# Mutations in a minibinder against the LexA repressor

The binder covers a patch of the bacterial repressor LexA formed by β-strands and their adjoining loops. The strands present isoleucine, tyrosine and lysine side chains, and one loop carries neighbouring aspartates. The 81-residue minibinder meets this surface mainly with its second helix, helped by its second strand and nearby loops.

Target sequence: MIKNLTSKQQKVLIYYENYIKSNGYAPTYQKAGDDLDISPSVVFSHIKNLEKKGYLVSSGKDKSVQLLSDSQSIPLIGEIACGVPISVYENFIDYIDIPKTMLKGGGNFYCLKAIGKSMINVGIDNGDFLIIRKQNDVNDGDIGVVVIGDYADDESATLKKIYHSSKSLILKPENDDFPTTIVTNGQIRGKLVGVIRNY

Starting binder: MKKKLPKLEPSLETKSGKTQGIEVTFASKSIKDEFVEEARKIDKTGSPNKVLNRYFDLLIKLMKSIEITKYIDENGNVVLQ

Modelled complex:
């Protein structure tokens, strides 16, 4: 979770983030206190501490809280490997907070978990979180998500360096032990823009 | 329209005994000669996948001047024709 915050301070920060995202404005201290089951004076004290720690600014007046968020939550929608299906989205939804500096250029983003080593030569390893900008095409040499298969239920997704050749895609792994392939039925679903590794 | 140019058919036998290969056309004789000369330098040692990847690396380097017209994958399937 967020470092250098108490669990109570973290609850208050998350509450304000969700409320402002949903409503477009900050709650009153009374509303926040009611929703968090604490007094408005305790809410105010948490807000002053969060401001001191650099998570928000406030004039001290009701509804004056403005978040200093340098991250964005994006959905983790599954796993990706060479030829392995993407996990069912409706059965698992999680969110990962990503530094906004990794999300340059705007647009919609999603996250996938890497399976296997086909991209090891560019530093992507098993278990890495892959930040993908949703888009239907990429430039030659970009790393992207390609869905391969017929329109029926037999689709698979892979992460590869992508090159366009006439009416086909050249899908290049970044691992000498894996084959480069050509597909004519591939659909690009996004561009890799970042990698996050937990140890 | 690009004029029709000589074809080259690099192919490799896989571990399963099936033929994996690529058919291409070139934008000019000089591009074909460059590809042939560089292809002769390709290290032919290692697995069929490694050797074919080296051919793909050369094709990608020259791909503005080369069109892939046929591809047979490692299972023997005609993927592009």
């Amino acid at each position: 979770m967020i470092k250098n915050l108490t669990s109570k301070q973290q609850k208050v920060l998350i509450y304000y983030e969700n409320y402002i995202k949903s409503n477009g404005y900050a709650p009153t201290y009374q509303k926040a206190g009611d929703d968090l089951d604490i007094s408005p004076s305790v809410v105010f004290s948490h807000i002053k501490n969060l401001e001191k720690k650099g998570y928000l600014v406030s004039s001290g007046k009701d509804k004056s809280v403005q978040l200093l968020s340098d991250s964005q939550s994006i959905p983790l929608i599954g796993e990706i490997a060479c030829g392995v299906p993407i996990s069912v989205y409706e059965n698992f939804i999680d969110y990962i907070d990503i530094p906004k500096t990794m999300l340059k250029g705007g647009g919609n983003f999603y996250c996938l978990k890497a399976i296997g080593k086909s991209m090891i030569n560019v530093g992507i390893d098993n278990g890495d979180f892959l930040i993908i900008r949703k888009q239907n095409d990429v430039n030659d040499g970009d790393i992207g998500v390609v869905v391969i298969g017929d329109y029926a239920d037999d689709e698979s997704a892979t992460l590869k360096k992508i090159y366009h050749s006439s009416k086909s895609l050249i899908l290049k792994p970044e691992n000498d032990d894996f084959p480069t392939t050509i597909v004519t039925n591939g659909q690009i679903r996004g561009k890799l823009v970042g990698v996050i590794r937990n140890y | 329209m690009k004029k029709k140019l000589p074809k080259l058919e690099p192919s490799l036998e896989t571990k399963s005994g099936k033929t994996q290969g690529i058919e291409v056309t070139f934008a000019s004789k000089s591009i074909k000669d460059e590809f042939v000369e560089e292809a002769r330098k390709i290290d032919k040692t290692g697995s069929p996948n490694k050797v074919l990847n080296r051919y793909f690396d050369l094709l990608i380097k020259l791909m503005k001047s080369i069109e892939i017209t046929k591809y047979i994958d490692e299972n023997g399937n005609v993927v592009l024709q």

All structures and effects described here are computed, and none has been confirmed by experiment. Each mutant is compared with its parent, the best design up to that point. Residues numbered up to 81 belong to the binder, and those from 140 upward to the target.

## 1. Positions 57 and 68

Changing D to E at position 57 and I to Y at position 68 is predicted to diminish binding. In the parent, helix residue D57 forms a salt bridge with K172, and strand residue I68 rests against I170 and I182. The mutant cannot be placed reliably. Both side chains grow and may crowd the interface, but their effects cannot be separated.

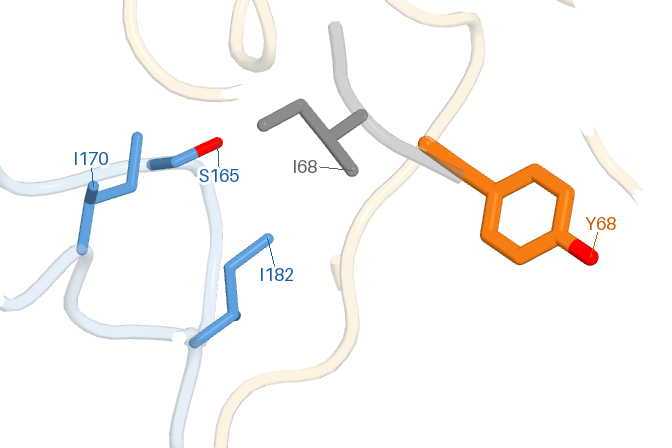
I68Y near target S165, I170 and I182, with the mutant overlaid on the parent's pose (old side chain gray, new orange, target blue). These views use one predicted model apiece and draw its polar contacts as dashes; the description keeps to bonds found in a majority of the models.

## 2. Positions 74 and 80

E to Y at position 74, together with L to Y at position 80, is predicted to destabilize the complex. Both lie in loops, where E74 grazes P179 and L80 leans on T184. The mutant has no dependable pose, and either ring could be responsible.

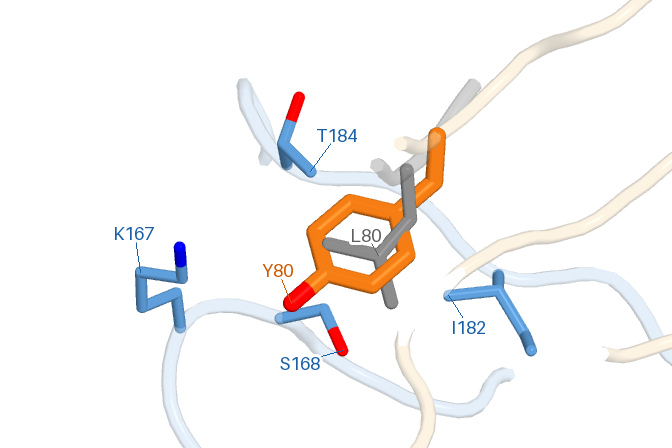
L80Y with target K167, S168, I182 and T184.

## 3. Positions 71 and 80

Pairing Y to F at position 71 with L to Y at position 80 is predicted to diminish binding. Y71, on the second strand, lies against I182, and phenylalanine removes only its hydroxyl. The pose is again uncertain. The shared Y80 may fit poorly beside T184, although it is not tested alone.

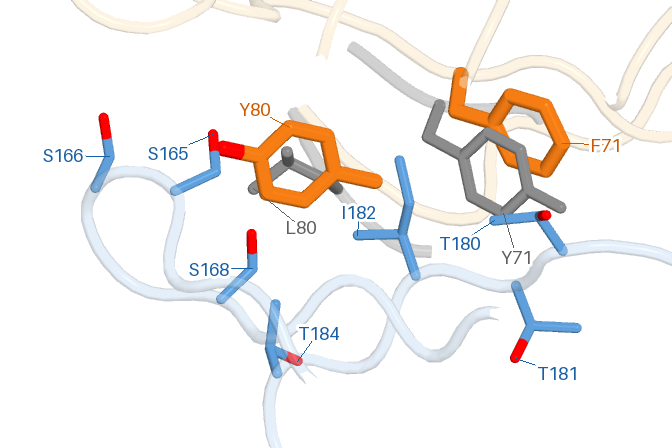
L80Y and Y71F with target residues including T180, I182 and T184.

## 4. Position 50

K to I at position 50 leaves predicted binding about the same. K50, on the second helix, lies against D176 and forms a salt bridge with D177. Isoleucine keeps only the D176 contact, suggesting that this charge pair contributes little. The starting design remains the parent.

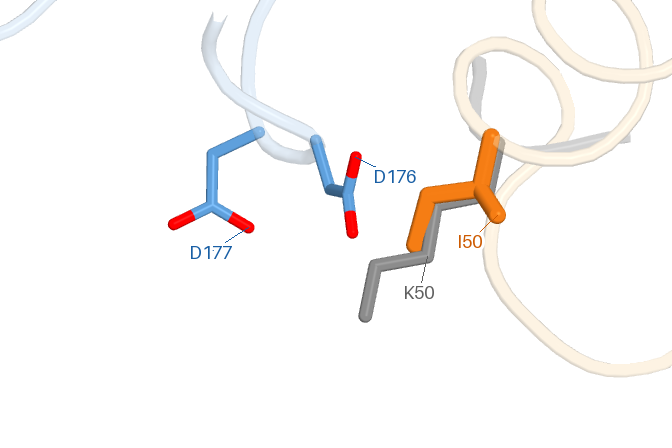
K50I beside target D176 and D177.

## 5. Position 68

On its own, I to K at position 68 is predicted to destabilize the complex. The parent's hydrophobic contact with I170 and I182 gives way to an uncertain pose. A charged amine is probably a poor partner for these nonpolar side chains.

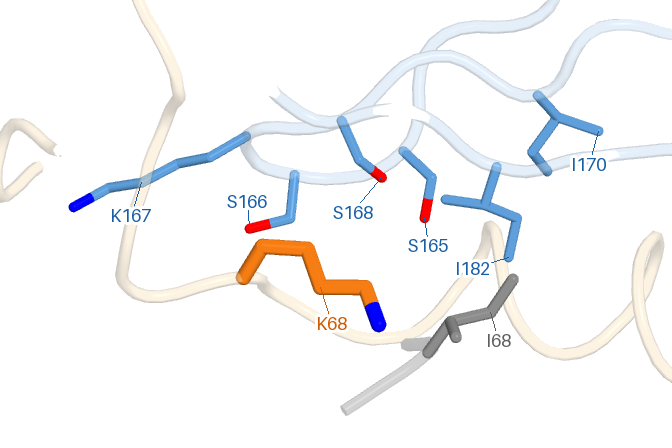
I68K, overlaid on the parent's pose, near target S165, I170 and I182.

## 6. Positions 67 and 71

A mutant with E to D at position 67 and Y to N at position 71 is predicted to diminish binding. On the parent's second strand, E67 only brushes S166, while Y71 covers part of I182. Both replacements are shorter, but without a trustworthy pose the cause is unresolved.

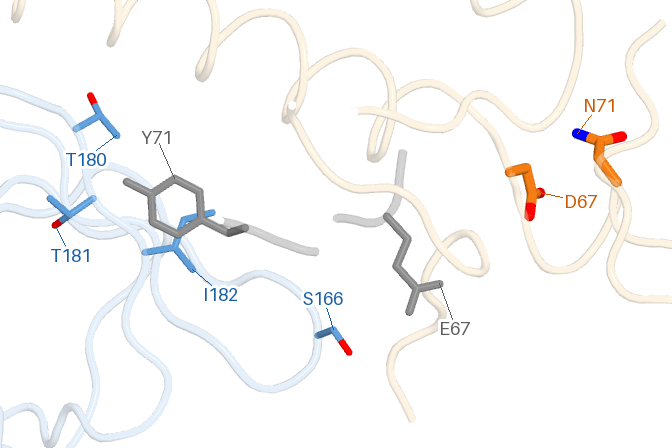
Y71N and E67D, overlaid on the parent's pose, with target S166, T180, T181 and I182.

## 7. Positions 53 and 56

N to S at position 53, combined with F to N at position 56, is predicted to destabilize the complex. From the second helix, N53 hydrogen-bonds to the backbone of F178 and T180 and to the T180 side chain, while F56 sits against T180 and I182. No reliable pose emerges. Serine may be too short for those bonds, and asparagine lacks the ring's nonpolar surface.

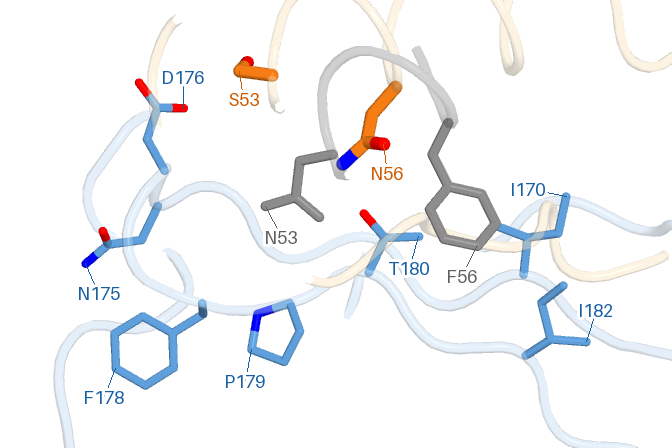
N53S and F56N, overlaid on the parent's pose, with target residues including F178, T180 and I182.

## 8. Position 63

M to L at position 63 is predicted to boost binding greatly. In the loop after the second helix, methionine contacts D140 and Y163. Leucine keeps Y163 and trades the acidic D140 for I170, so its compact, branched side chain appears better matched to the hydrophobic part of the site. This mutant becomes the parent.

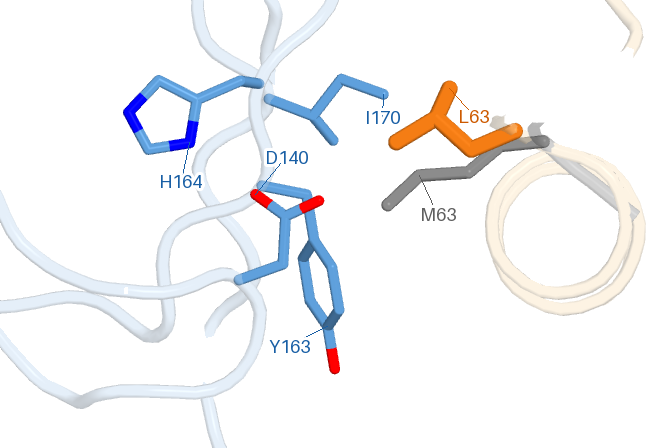
M63L with target D140, Y163, H164 and I170.

## 9. Positions 29 and 53

Introducing K to E at position 29 and N to D at position 53 is predicted to destabilize the complex severely. K29, on the first helix, has no persistent target contact, and the mutant's placement is unreliable. D53 is the likelier cause, though not isolated: aspartate cannot donate hydrogen bonds as asparagine does, and it brings negative charge near D176 and D177.

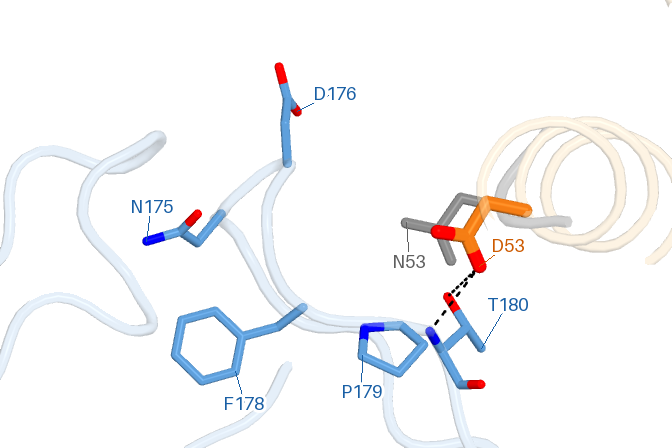
N53D beside the target loop from N175 to T180.

## 10. Position 50

K to N at position 50 is predicted to diminish binding. Asparagine only skims D176 and D177, losing both the salt bridge and the close fit against D176. Since isoleucine is tolerated in the earlier parent, nonpolar bulk beside D176 may matter more than charge.

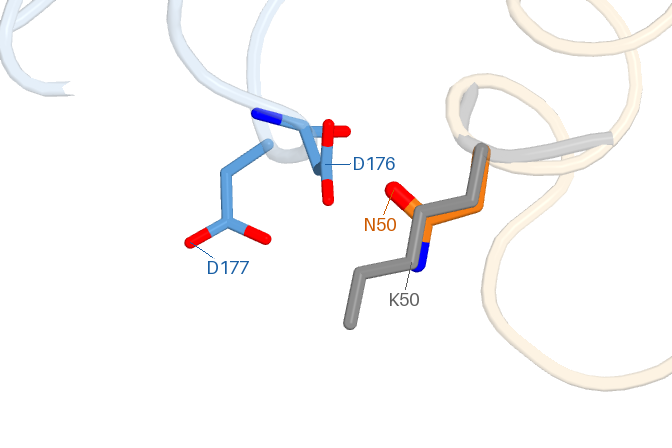
K50N beside target D176 and D177.

## 11. Positions 56 and 71

Together, F to L at position 56 and Y to E at position 71 are predicted to diminish binding sharply. Both original rings lie against I182, and F56 also reaches T180. The mutant has no credible pose, plausibly because it strips aromatic cover from I182 and puts a charge nearby.

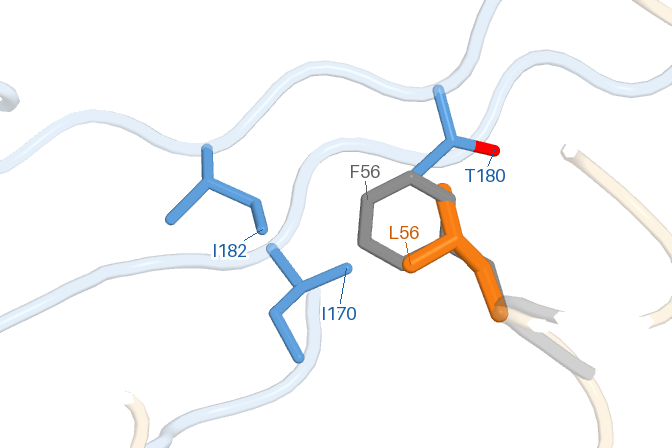
F56L with target I170, T180 and I182.

## 12. Positions 56 and 71

With F to W at position 56 and Y to N at position 71, the predicted stability of the complex is essentially unchanged. W56 retains T180 and I182 and extends to I170, whereas N71 leaves the interface. Backbone hydrogen bonding appears between N49 and D177, I68 and S165, and K70 and I182. The K50 salt bridge is lost, as are the contacts of N53 with P179 and I68 with I170. The larger ring may offset the loss of Y71. Neither mutation is carried forward.

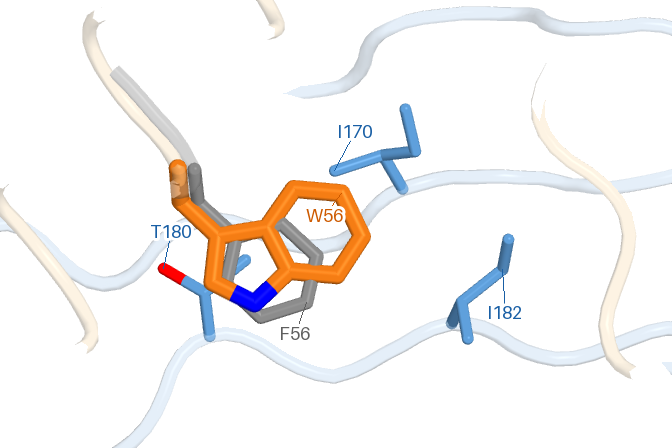
F56W with target I170, T180 and I182.

## 13. Positions 11 and 52

S to E at position 11, along with L to I at position 52, is predicted to stabilize the complex. Loop position 11 stays clear of the target, and I52, on the second helix, gains only a glancing contact with P179. Nearby, N49 now hydrogen-bonds to the D177 backbone and lies against F178, while K50 loses its salt bridge. The benefit may be indirect and cannot be assigned to either mutation. Both enter the parent.

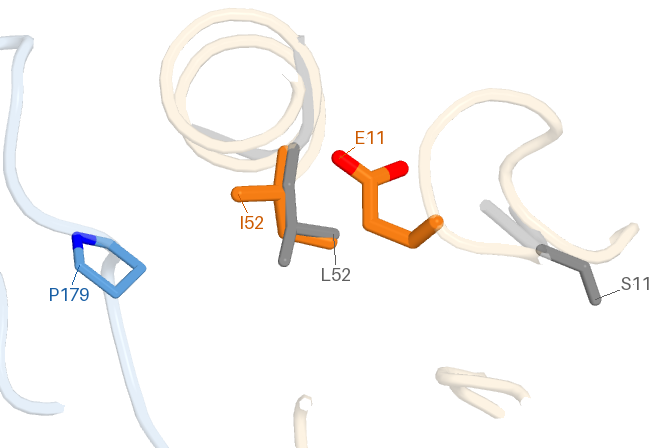
L52I and S11E, with target P179.

## 14. Positions 29 and 46

The combination of K to Q at position 29 and G to Q at position 46 is predicted to boost binding. Neither position, in the first helix and a loop respectively, engages the target before or after. However, D176 gains a hydrogen bond from N53 and a salt bridge with R54, as N53 loses contact with P179. The second helix may sit slightly differently, though the contacts do not show why. Both mutations are kept.

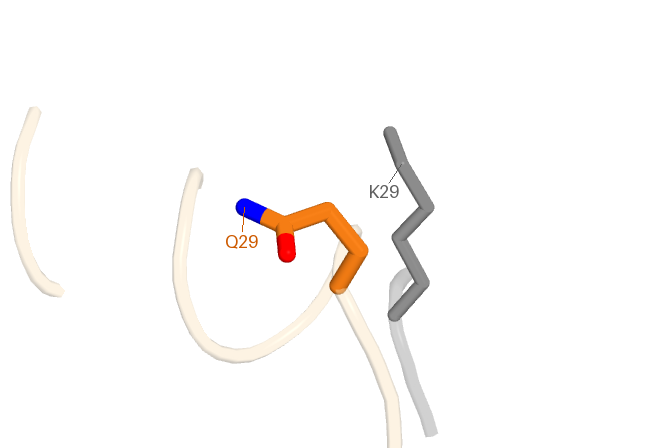
K29Q, with no target residue close enough to draw.

## 15. Position 31

I to V at position 31 has no appreciable predicted effect on binding. Neither side chain reaches the target from the first helix, and the parent keeps isoleucine.

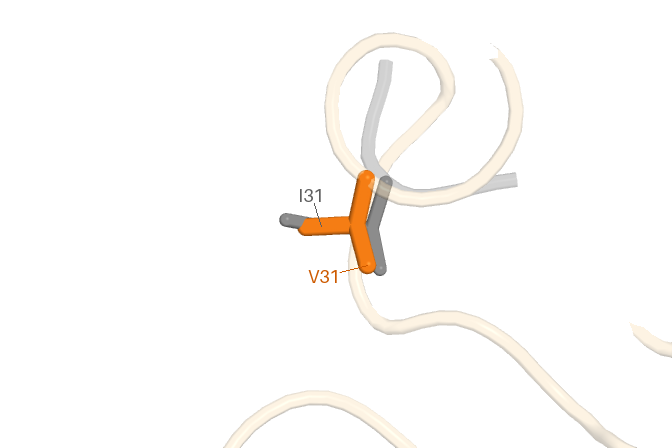
I31V, with no target residue close enough to draw.

## 16. Position 56

Alone, F to L at position 56 is predicted to destabilize the complex greatly. In the current parent, F56 spans I170, T180 and I182, but leucine reaches only T180. N49 also loses its hold on D177, F178 and P179, although N53 regains P179. Hydrophobicity alone seems insufficient here, and a large ring appears necessary to reach the isoleucines.

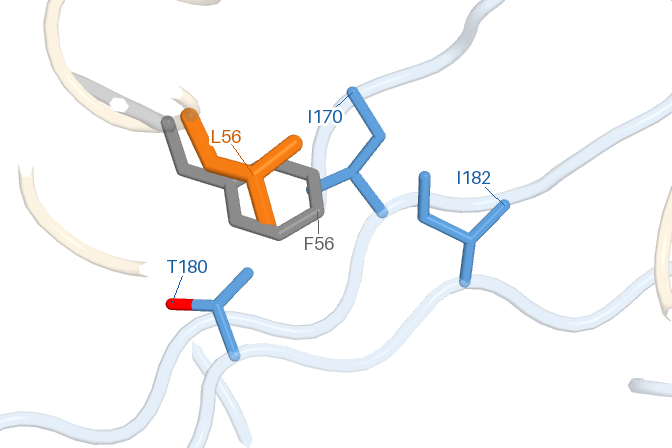
F56L with target I170, T180 and I182.

## 17. Positions 63 and 74

L to Y at position 63, paired with E to Q at position 74, is predicted to diminish binding steeply. L63, which in this parent rests on Y163, is replaced by a ring that lies against D140 and hydrogen-bonds to it instead. Position 74 still just grazes P179. Losing the Y163 contact is the probable cause, although Q74 may contribute.

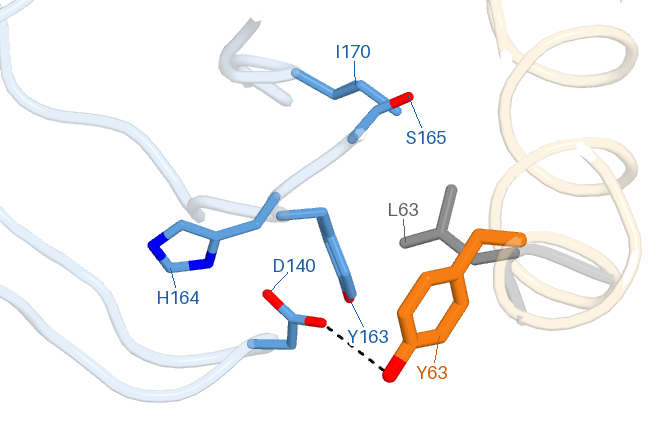
L63Y with target residues including D140, Y163 and I170.

## 18. Position 2

K to S at position 2 leaves the complex about as stable in the prediction. Neither residue makes lasting target contact from this terminal loop, and the mutation is not retained.

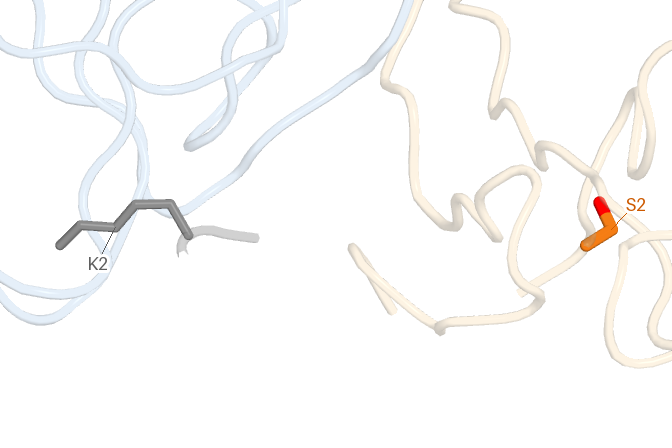
K2S, with the parent overlaid on the new pose and no target residue close enough to draw.

## The final design and what the target favors

The best design is mutant 14, which carries S11E, K29Q, G46Q, L52I and M63L. Its interface is modelled with confidence, and it is predicted to bind far better than the starting design.

Final binder: MKKKLPKLEPELETKSGKTQGIEVTFASQSIKDEFVEEARKIDKTQSPNKVINRYFDLLIKLLKSIEITKYIDENGNVVLQ

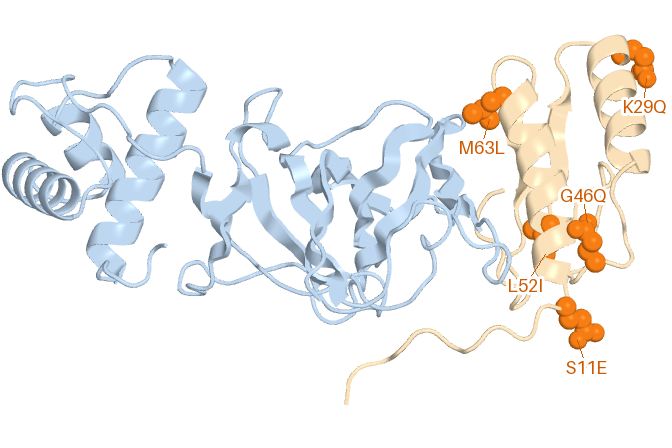
The final complex, with the target pale blue, the binder pale orange and side chains that differ from the start as orange spheres.

The predictions favor nonpolar cover for the target's Y163, I170 and I182. This means a large aromatic at binder position 56, leucine at 63, and a hydrophobic residue such as isoleucine at 68. I60, Y71 and L80 extend the contact across the strands to T184, though none is tested alone.

Along the loop from D176 to T180, the modelled interface relies on amides at positions 49 and 53 that hydrogen-bond to the backbone. Salt bridges from R54 to D176 and from D57 to K172 complete it. Position 50 appears to need bulk beside D176 more than a positive charge.

The predictions disfavor leucine at 56, lysine at 68 and asparagine at 50. On the weaker evidence of paired mutations, they also argue against replacing N53 or placing tyrosine at 63 or 80.